# Designing a nanobody against a DUF2524 protein

The target is a DUF2524 domain-containing protein from Bacillaceae, or one domain of it.

Target sequence: MKKGNNISSMQDQNQLAQAQQSILHLQHAIHQAQSHPNEEIMQQIKHSLERAKKSLAQAESVTDDDNALDLVRRELAQQEETYQEISDRGI

Starting nanobody, numbered sequentially along its chain: QWQLVESGGGLVQAGGSLRLSCTASGFTVSDFLVGWYRQTAGNEREWVAFILPLGLISYADSVKGRFTISRDNAKNTVYLQMNSLKPEDTAVYYCAANEVGSNDTSWGQGTPVTVSS

A model of the two together, with the target as the first chain:
Amino acid sequence: MKKGNNISSMQDQNQLAQAQQSILHLQHAIHQAQSHPNEEIMQQIKHSLERAKKSLAQAESVTDDDNALDLVRRELAQQEETYQEISDRGI
Amino acid sequence: QWQLVESGGGLVQAGGSLRLSCTASGFTVSDFLVGWYRQTAGNEREWVAFILPLGLISYADSVKGRFTISRDNAKNTVYLQMNSLKPEDTAVYYCAANEVGSNDTSWGQGTPVTVSS
Repeated sequence: MKKGNNISSMQDQNQLAQAQQSILHLQHAIHQAQSHPNEEIMQQIKHSLERAKKSLAQAESVTDDDNALDLVRRELAQQEETYQEISDRGI
Repeated sequence: QWQLVESGGGLVQAGGSLRLSCTASGFTVSDFLVGWYRQTAGNEREWVAFILPLGLISYADSVKGRFTISRDNAKNTVYLQMNSLKPEDTAVYYCAANEVGSNDTSWGQGTPVTVSS
């Protein structure tokens, strides 16, 4: 039961906030790589992407707000697409 | 020490509007999850709206399209604009904030809202 009519809904929103924060960190790392790509930053991006995916999965397990989850999913997908474009350039 | 102070509650006729304010001291409101809850006599507090640090906003179904949450970082304040008010919206409204990744919730003292027929 994920119905949040008290303090538990704040905790559900906290999981969404944690997911968004992980995606923001990923976005910043990708932005740096677009300016100054190197092997070290690309590896940091891969690690950050894995953390963001885990954090989103945690939020999915507790949150009933499908619209909010869809937005966060799209945010992550957008970063993943940008990462793939940078990674393809380095071939 | 962290504090939240709500204001803007009062008596209003059905169909009217009110804007509630929640001003934070001791922390930066844009770094926290901030939400509005409301409570009627004999019931548990129910959530109304949340705004997350990165601007993601959520509303309870009962208020969607009528209420708007917003944040003014310069004033360290979160607002709840309540339009098309109904008698069922009568409650004490509470502001609540939580740091990302924390289980500790800070609450305001509440601001009463009465919507008359």

All structures, and all verdicts on whether a mutation strengthens, weakens or preserves binding, are computed rather than measured.

## 1. L56V and A96F

Where should a candidate with L56V and A96F rank in predicted binding against the starting nanobody, our first working design?

Result: Far below it.

Before the change, L56 in CDR2 rests against the target's Q20, A68 and L71, while A96 in CDR3 grazes target M10. The candidate cannot be placed reliably on the target. Valine may be too short, or phenylalanine too bulky, but the pair cannot tell us which.

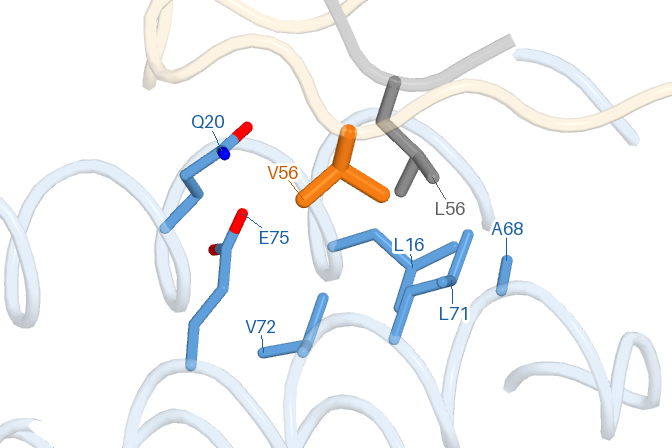
L56V near target Q20, A68 and L71, with the old side chain gray, the new one orange and target residues blue. Only one of the repeated predictions is pictured each time, with dashes for its possible hydrogen bonds; the discussion ignores those that don't recur across predictions.

## 2. L52Y, L56I, V100R and T105M

How does a candidate with L52Y, L56I, V100R and T105M compare with the working design in predicted affinity?

Result: It falls far short.

The binder's L52 normally lies against target Q13, L16 and A17, and its V100 against target A17, Q18 and Q21; T105 only brushes target M10. No dependable complex emerges. Larger side chains may crowd the target helix around A17, though reshaping binder L56 could also contribute.

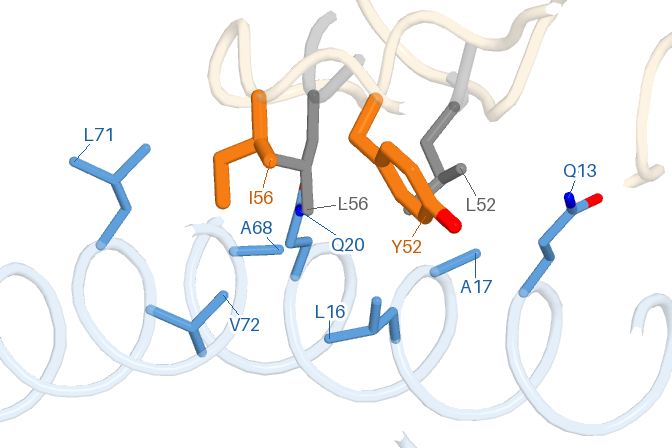
L52Y and L56I among target Q13, L16, A17, Q20, A68 and L71.

## 3. L52T, L56E, E99Y and S102F

Is a candidate with L52T, L56E, E99Y and S102F expected to bind worse?

Result: Yes, far worse.

Both CDR2 leucines become polar, putting a charge where L56 meets the target's nonpolar A68 and L71. In CDR3, E99 and S102, whose backbones hydrogen-bond to target N14, acquire large rings. Lost hydrophobic packing or a disturbed loop could explain why the model finds no convincing fit.

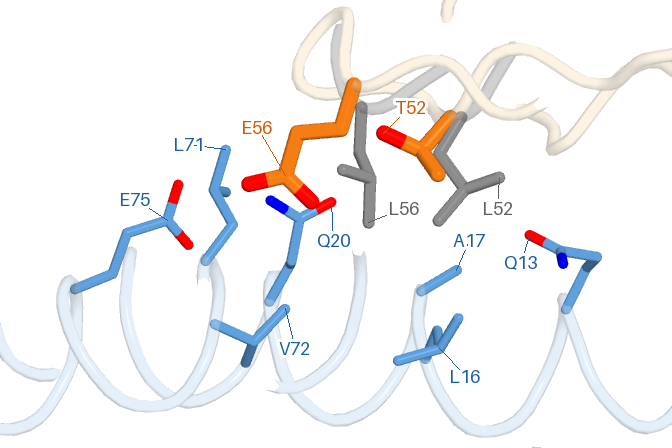
L56E and L52T, laid onto the earlier design's pose, near target Q13, L16, Q20 and L71.

## 4. N98V

Where should N98V rank against the working design in modelled binding?

Result: Far below it.

N98 in CDR3 sits against target M10, and this mutation alone leaves the binding mode uncertain. Valine might seem a natural partner for methionine, but it lacks asparagine's amide and branches close to the backbone. The loop may need the original polarity or shape.

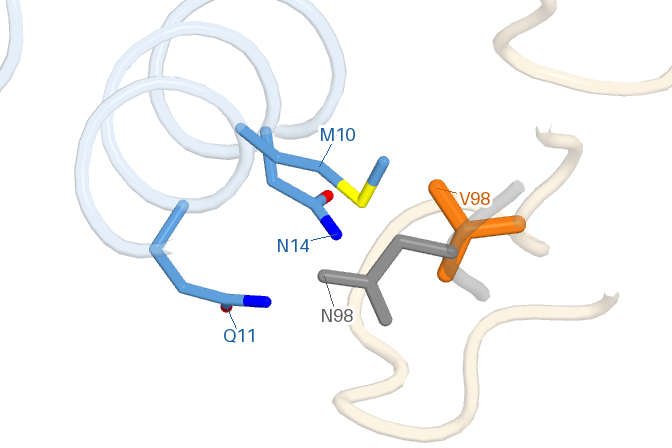
N98V beside target M10, Q11 and N14.

## 5. L52H and N103D

How does the predicted affinity with L52H and N103D compare with that of the working design?

Result: The candidate outperforms it and becomes the working design.

H52 keeps leucine's packing against target Q13, L16 and A17 and adds a hydrogen bond to Q13. A compact, polar ring plausibly suits this mixed surface. D103 gives up a faint touch on target Q11, while binder N98 gains a hydrogen bond to target N14. Neither mutation can take the credit alone.

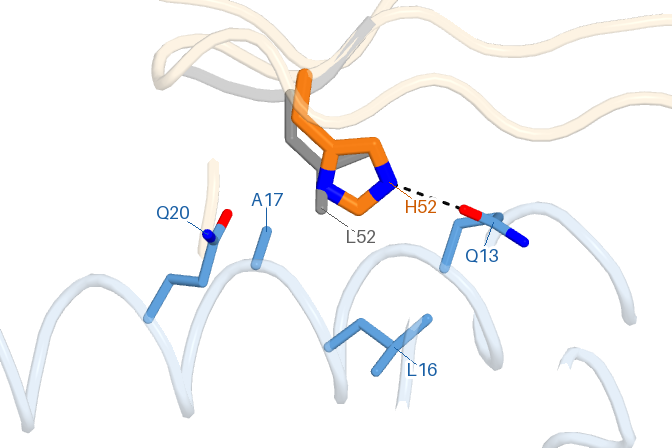
L52H beside target Q13, L16, A17 and Q20.

## 6. V34I

Is V34I predicted to weaken binding?

Result: No, it comes out about equal, and the working design keeps V34.

Neither valine nor isoleucine at this CDR1 position makes lasting contact with the target. The extra carbon appears to be tolerated without adding to the interface.

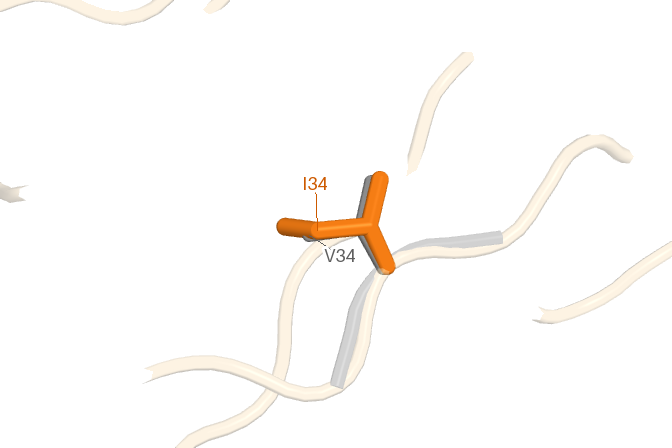
V34I, with no target residue close enough to be drawn.

## 7. L54Y

How should L54Y rank against the working design in computed binding?

Result: Level with it, so L54 stays.

L54 in CDR2 leans on target Q20. Tyrosine keeps that contact, reaches target Q21 and L24, and hydrogen-bonds to Q21. The broader contact brings no clear benefit, perhaps because burying polar groups costs about as much as it returns.

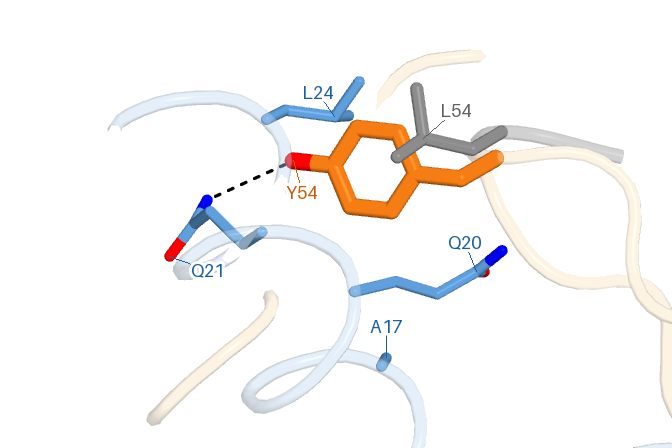
L54Y near target A17, Q20, Q21 and L24.

## 8. T28A, V34I, H52F and S58T

How does a candidate with T28A, V34I, H52F and S58T compare in expected affinity?

Result: It falls far short of the working design.

Binder T28 and V34 have no persistent target partners, whereas H52 hydrogen-bonds to target Q13, and S58 to target Q13 and D65. That makes the CDR2 mutations the likelier cause, although the candidate yields no trustworthy structure to inspect.

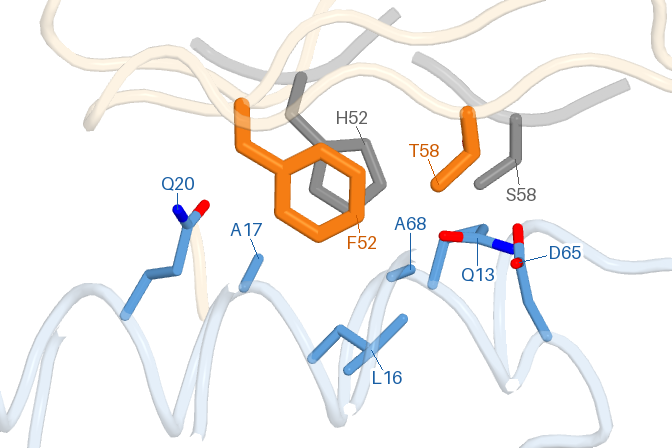
H52F and S58T near target Q13, L16, A17 and D65.

## 9. F50Y and L56T

Should we expect F50Y with L56T to bind worse?

Result: Yes, worse.

The nanobody shifts on the target. Y50 retains target M10 and Q13 but loses S9; T56 hydrogen-bonds to target Q20 and keeps A68 but loses L16. Although binder D31 and P53 gain contacts, the hydrogen bonds from Y37 to the target's M10 backbone and from S58 to target D65 disappear. The gains apparently fail to repay the losses.

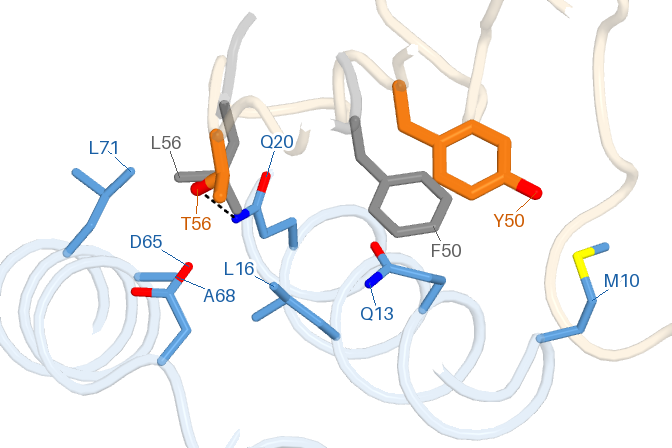
L56T and F50Y among target M10, Q13, L16, Q20 and A68.

## 10. H52F and S58T

Where should a candidate with only H52F and S58T rank in predicted binding?

Result: Far below the working design.

Even without the CDR1 mutations of candidate 8, this pair leaves no reliable binding mode. Phenylalanine cannot reproduce histidine's hydrogen bond to target Q13, and threonine adds a methyl group where serine meets target Q13 and D65. Either could be responsible.

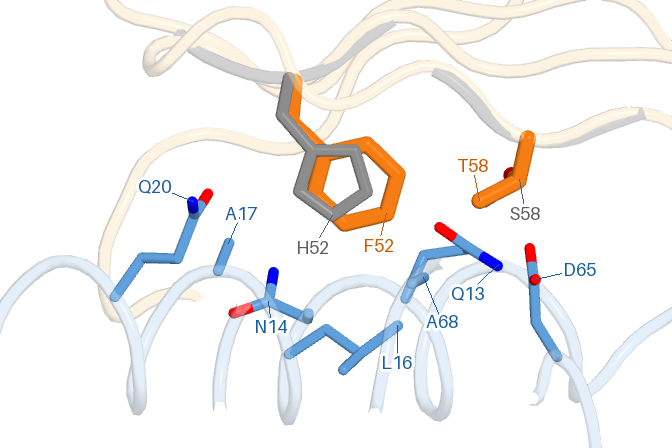
H52F and S58T, laid onto the earlier design's pose, near target Q13, L16, A17 and D65.

## 11. H52F, A97L, N98I and V100R

How do H52F, A97L, N98I and V100R together compare with the working design in modelled affinity?

Result: They fall far short.

The binder loses the side chains through which H52 and N98 hydrogen-bond to target Q13 and N14. It also gains bulk at A97, which skims target M10, and charge at V100, which rests on target A17, Q18 and Q21. The complex is too uncertain to separate these possible causes.

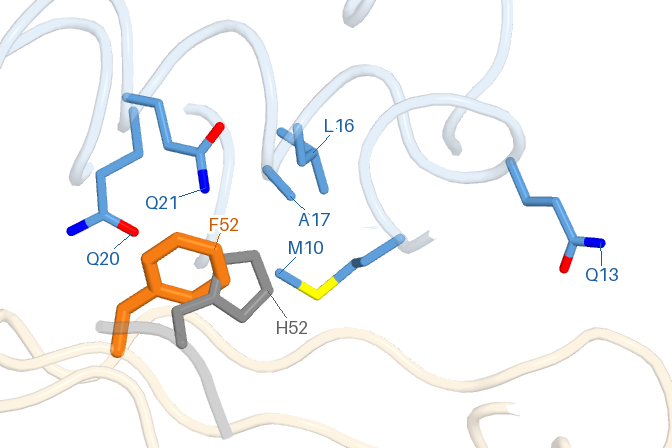
H52F near target Q13, L16, A17 and Q20.

## 12. D31E, F32N, S58T and E99D

Is a candidate with D31E, F32N, S58T and E99D predicted to bind worse?

Result: No, better, and all four mutations join the working design.

The nanobody repositions. Neither D31 nor F32 holds the target, but E31 now makes a backbone hydrogen bond to target Q21, which N32 brushes. T58 keeps the bond to target Q13, loses D65, and packs against I7 and Q13. D99 gives up the backbone bond to target N14.

Elsewhere, H52 gains a hydrogen bond to target Q20, while Y37 loses its bond to target M10. No single mutation is isolated, but tolerance of T58 here casts suspicion on H52F in candidates 8 and 10.

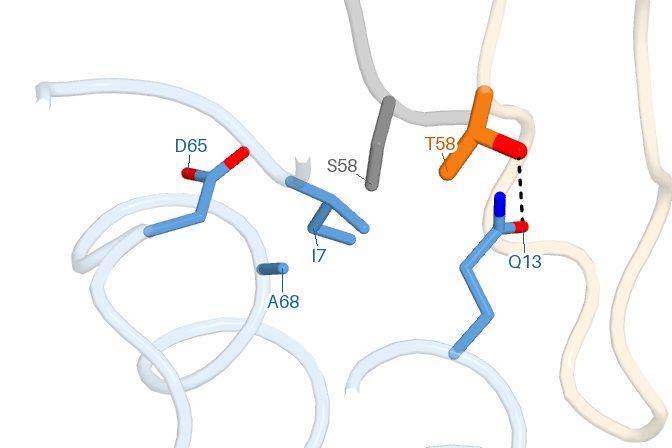
S58T beside target I7, Q13, D65 and A68.

## 13. L54V

Where should L54V rank against the working design in predicted binding?

Result: Far below it.

L54 now nestles against target Q20, I23, L24 and E75, with its backbone hydrogen-bonded to Q20. With valine, no credible complex is found. The shorter, beta-branched side chain probably cannot span this patch, whereas tyrosine, tolerated in the earlier arrangement, has ample reach.

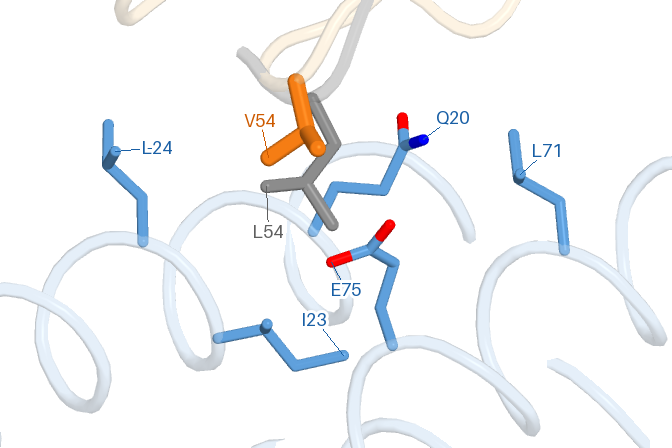
L54V among target Q20, I23, L24, L71 and E75.

## 14. V34T

How does V34T compare with the working design in computed affinity?

Result: It outperforms it and is carried forward.

Valine has no steady partner on the target, and threonine only grazes target M10, so direct contact explains little. Elsewhere, E31 gains a hydrogen bond to target H25, Y37 recovers its bond to the target's M10 backbone, and F50 regains target S9, while binder L33 and W47 lose some packing. Since isoleucine made no difference earlier, the hydroxyl may be subtly adjusting how the binder sits.

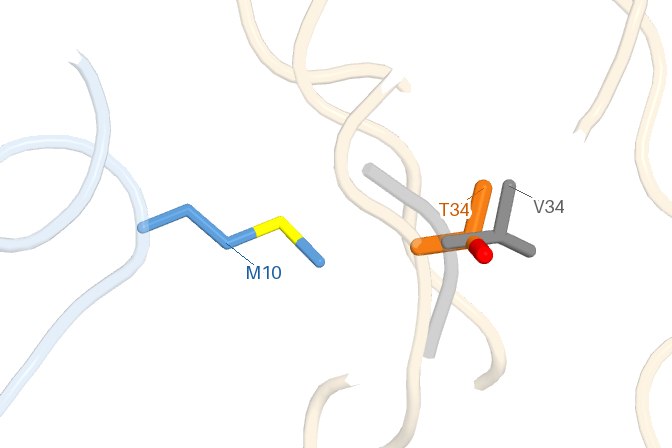
V34T near target M10.

## 15. F50Y

Is F50Y on its own expected to weaken binding?

Result: Yes, it comes out worse.

Y50 preserves phenylalanine's packing against target S9, M10 and Q13 and adds a hydrogen bond to the M10 backbone. However, binder T58 loses its hold on target Q13, and L33 loses target A17. Accommodating the hydroxyl seems to cost the neighbours more than the new bond is worth.

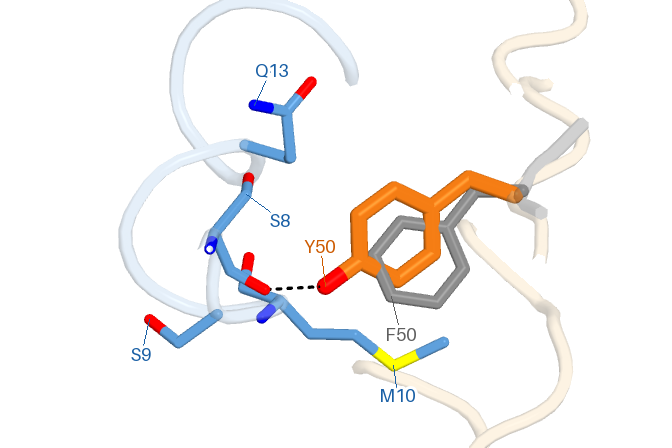
F50Y beside target S8, S9, M10 and Q13.

## 16. L54T and L56I

How should L54T with L56I rank in modelled binding?

Result: Far below the working design.

T54 adds a side-chain hydrogen bond to target Q20 and keeps L24, but no longer reaches I23 or E75. I56 keeps target Q20, A68 and L71 while exchanging L16 for V72. Both replacements branch next to the backbone, suggesting that leucine's shape matters at one or both sites.

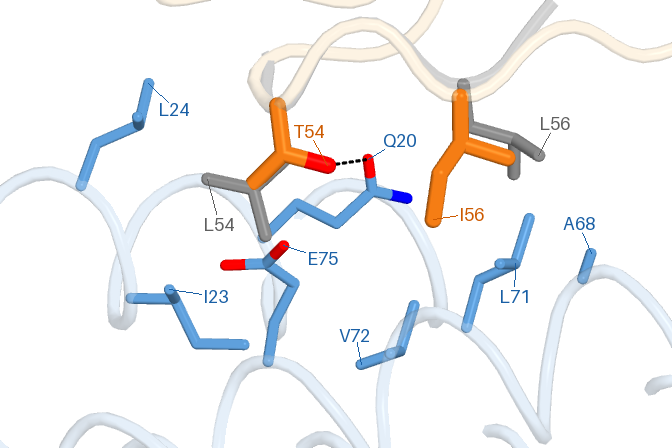
L54T and L56I among target Q20, I23, L24, A68, L71, V72 and E75.

## 17. D99I

How does D99I compare with the working design in expected affinity?

Result: It falls short.

D99 touches target N14 only lightly, and isoleucine finds no lasting partner. The effect is probably indirect, through the shape of CDR3. Packing by binder L33 and W47 rearranges, and the hydrogen bonds from E31 to target H25 and from Y37 to the target's M10 backbone are lost.

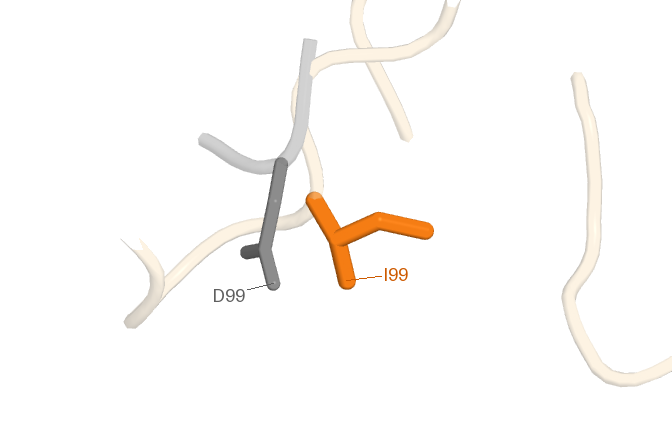
D99I, with no target residue near enough to be drawn.

## 18. L33F

Is the L33F candidate predicted to bind worse?

Result: Yes, far worse.

L33 in CDR1 fits against target M10, Q13 and A17, along one face of a helix. With phenylalanine, the model cannot settle on a placement. Both side chains are hydrophobic, so the likely problem is a ring too large and rigid for the space.

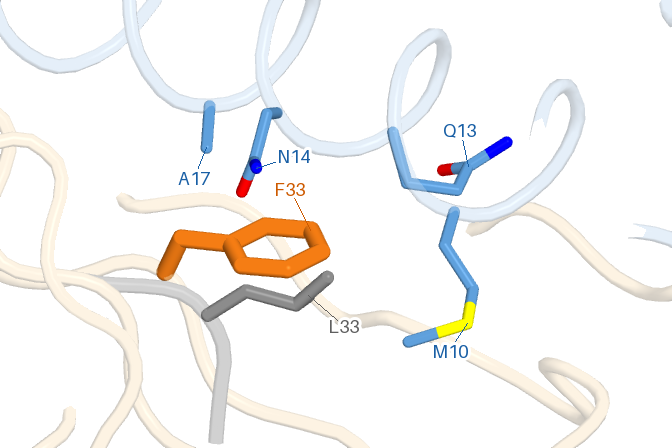
L33F beside target M10, Q13, N14 and A17.

## What this target wants from a binder

The best design is candidate 14, predicted to bind far better than the start, with a confidently modelled interface. It carries D31E, F32N, V34T, L52H, S58T, E99D and N103D.

Final sequence: QWQLVESGGGLVQAGGSLRLSCTASGFTVSENLTGWYRQTAGNEREWVAFIHPLGLITYADSVKGRFTISRDNAKNTVYLQMNSLKPEDTAVYYCAANDVGSDDTSWGQGTPVTVSS

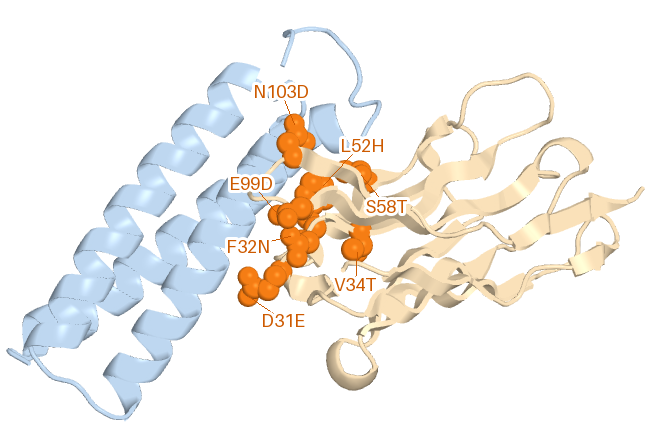
The final complex, with the target pale blue, the binder pale orange and side chains that differ from the start as orange spheres.

The predictions favor closely fitted hydrophobic side chains: binder L33 and F50 around target M10 and Q13, L54 against target I23 and L24, and L56 against target L16, A68 and L71. Binder V100 covers target A17, Q18 and Q21.

Around that packing, they favor partners for the target's polar groups. Binder H52 bonds to target Q13 and Q20, T58 to Q13, N98 to N14, E31 to H25, and Y37 to the M10 backbone. A small polar residue, threonine, is preferred at binder position 34, the only gain traced to a single mutation.

They argue against an aromatic ring at binder position 33, a hydroxyl at 50, valine at 54, and branched hydrophobic residues at 98 or 99. Phenylalanine at 52, arginine at 100 and replacements for L56 also fare poorly, though they appear only in combinations. An added hydrogen bond is no guarantee of improvement, especially when it displaces existing contacts.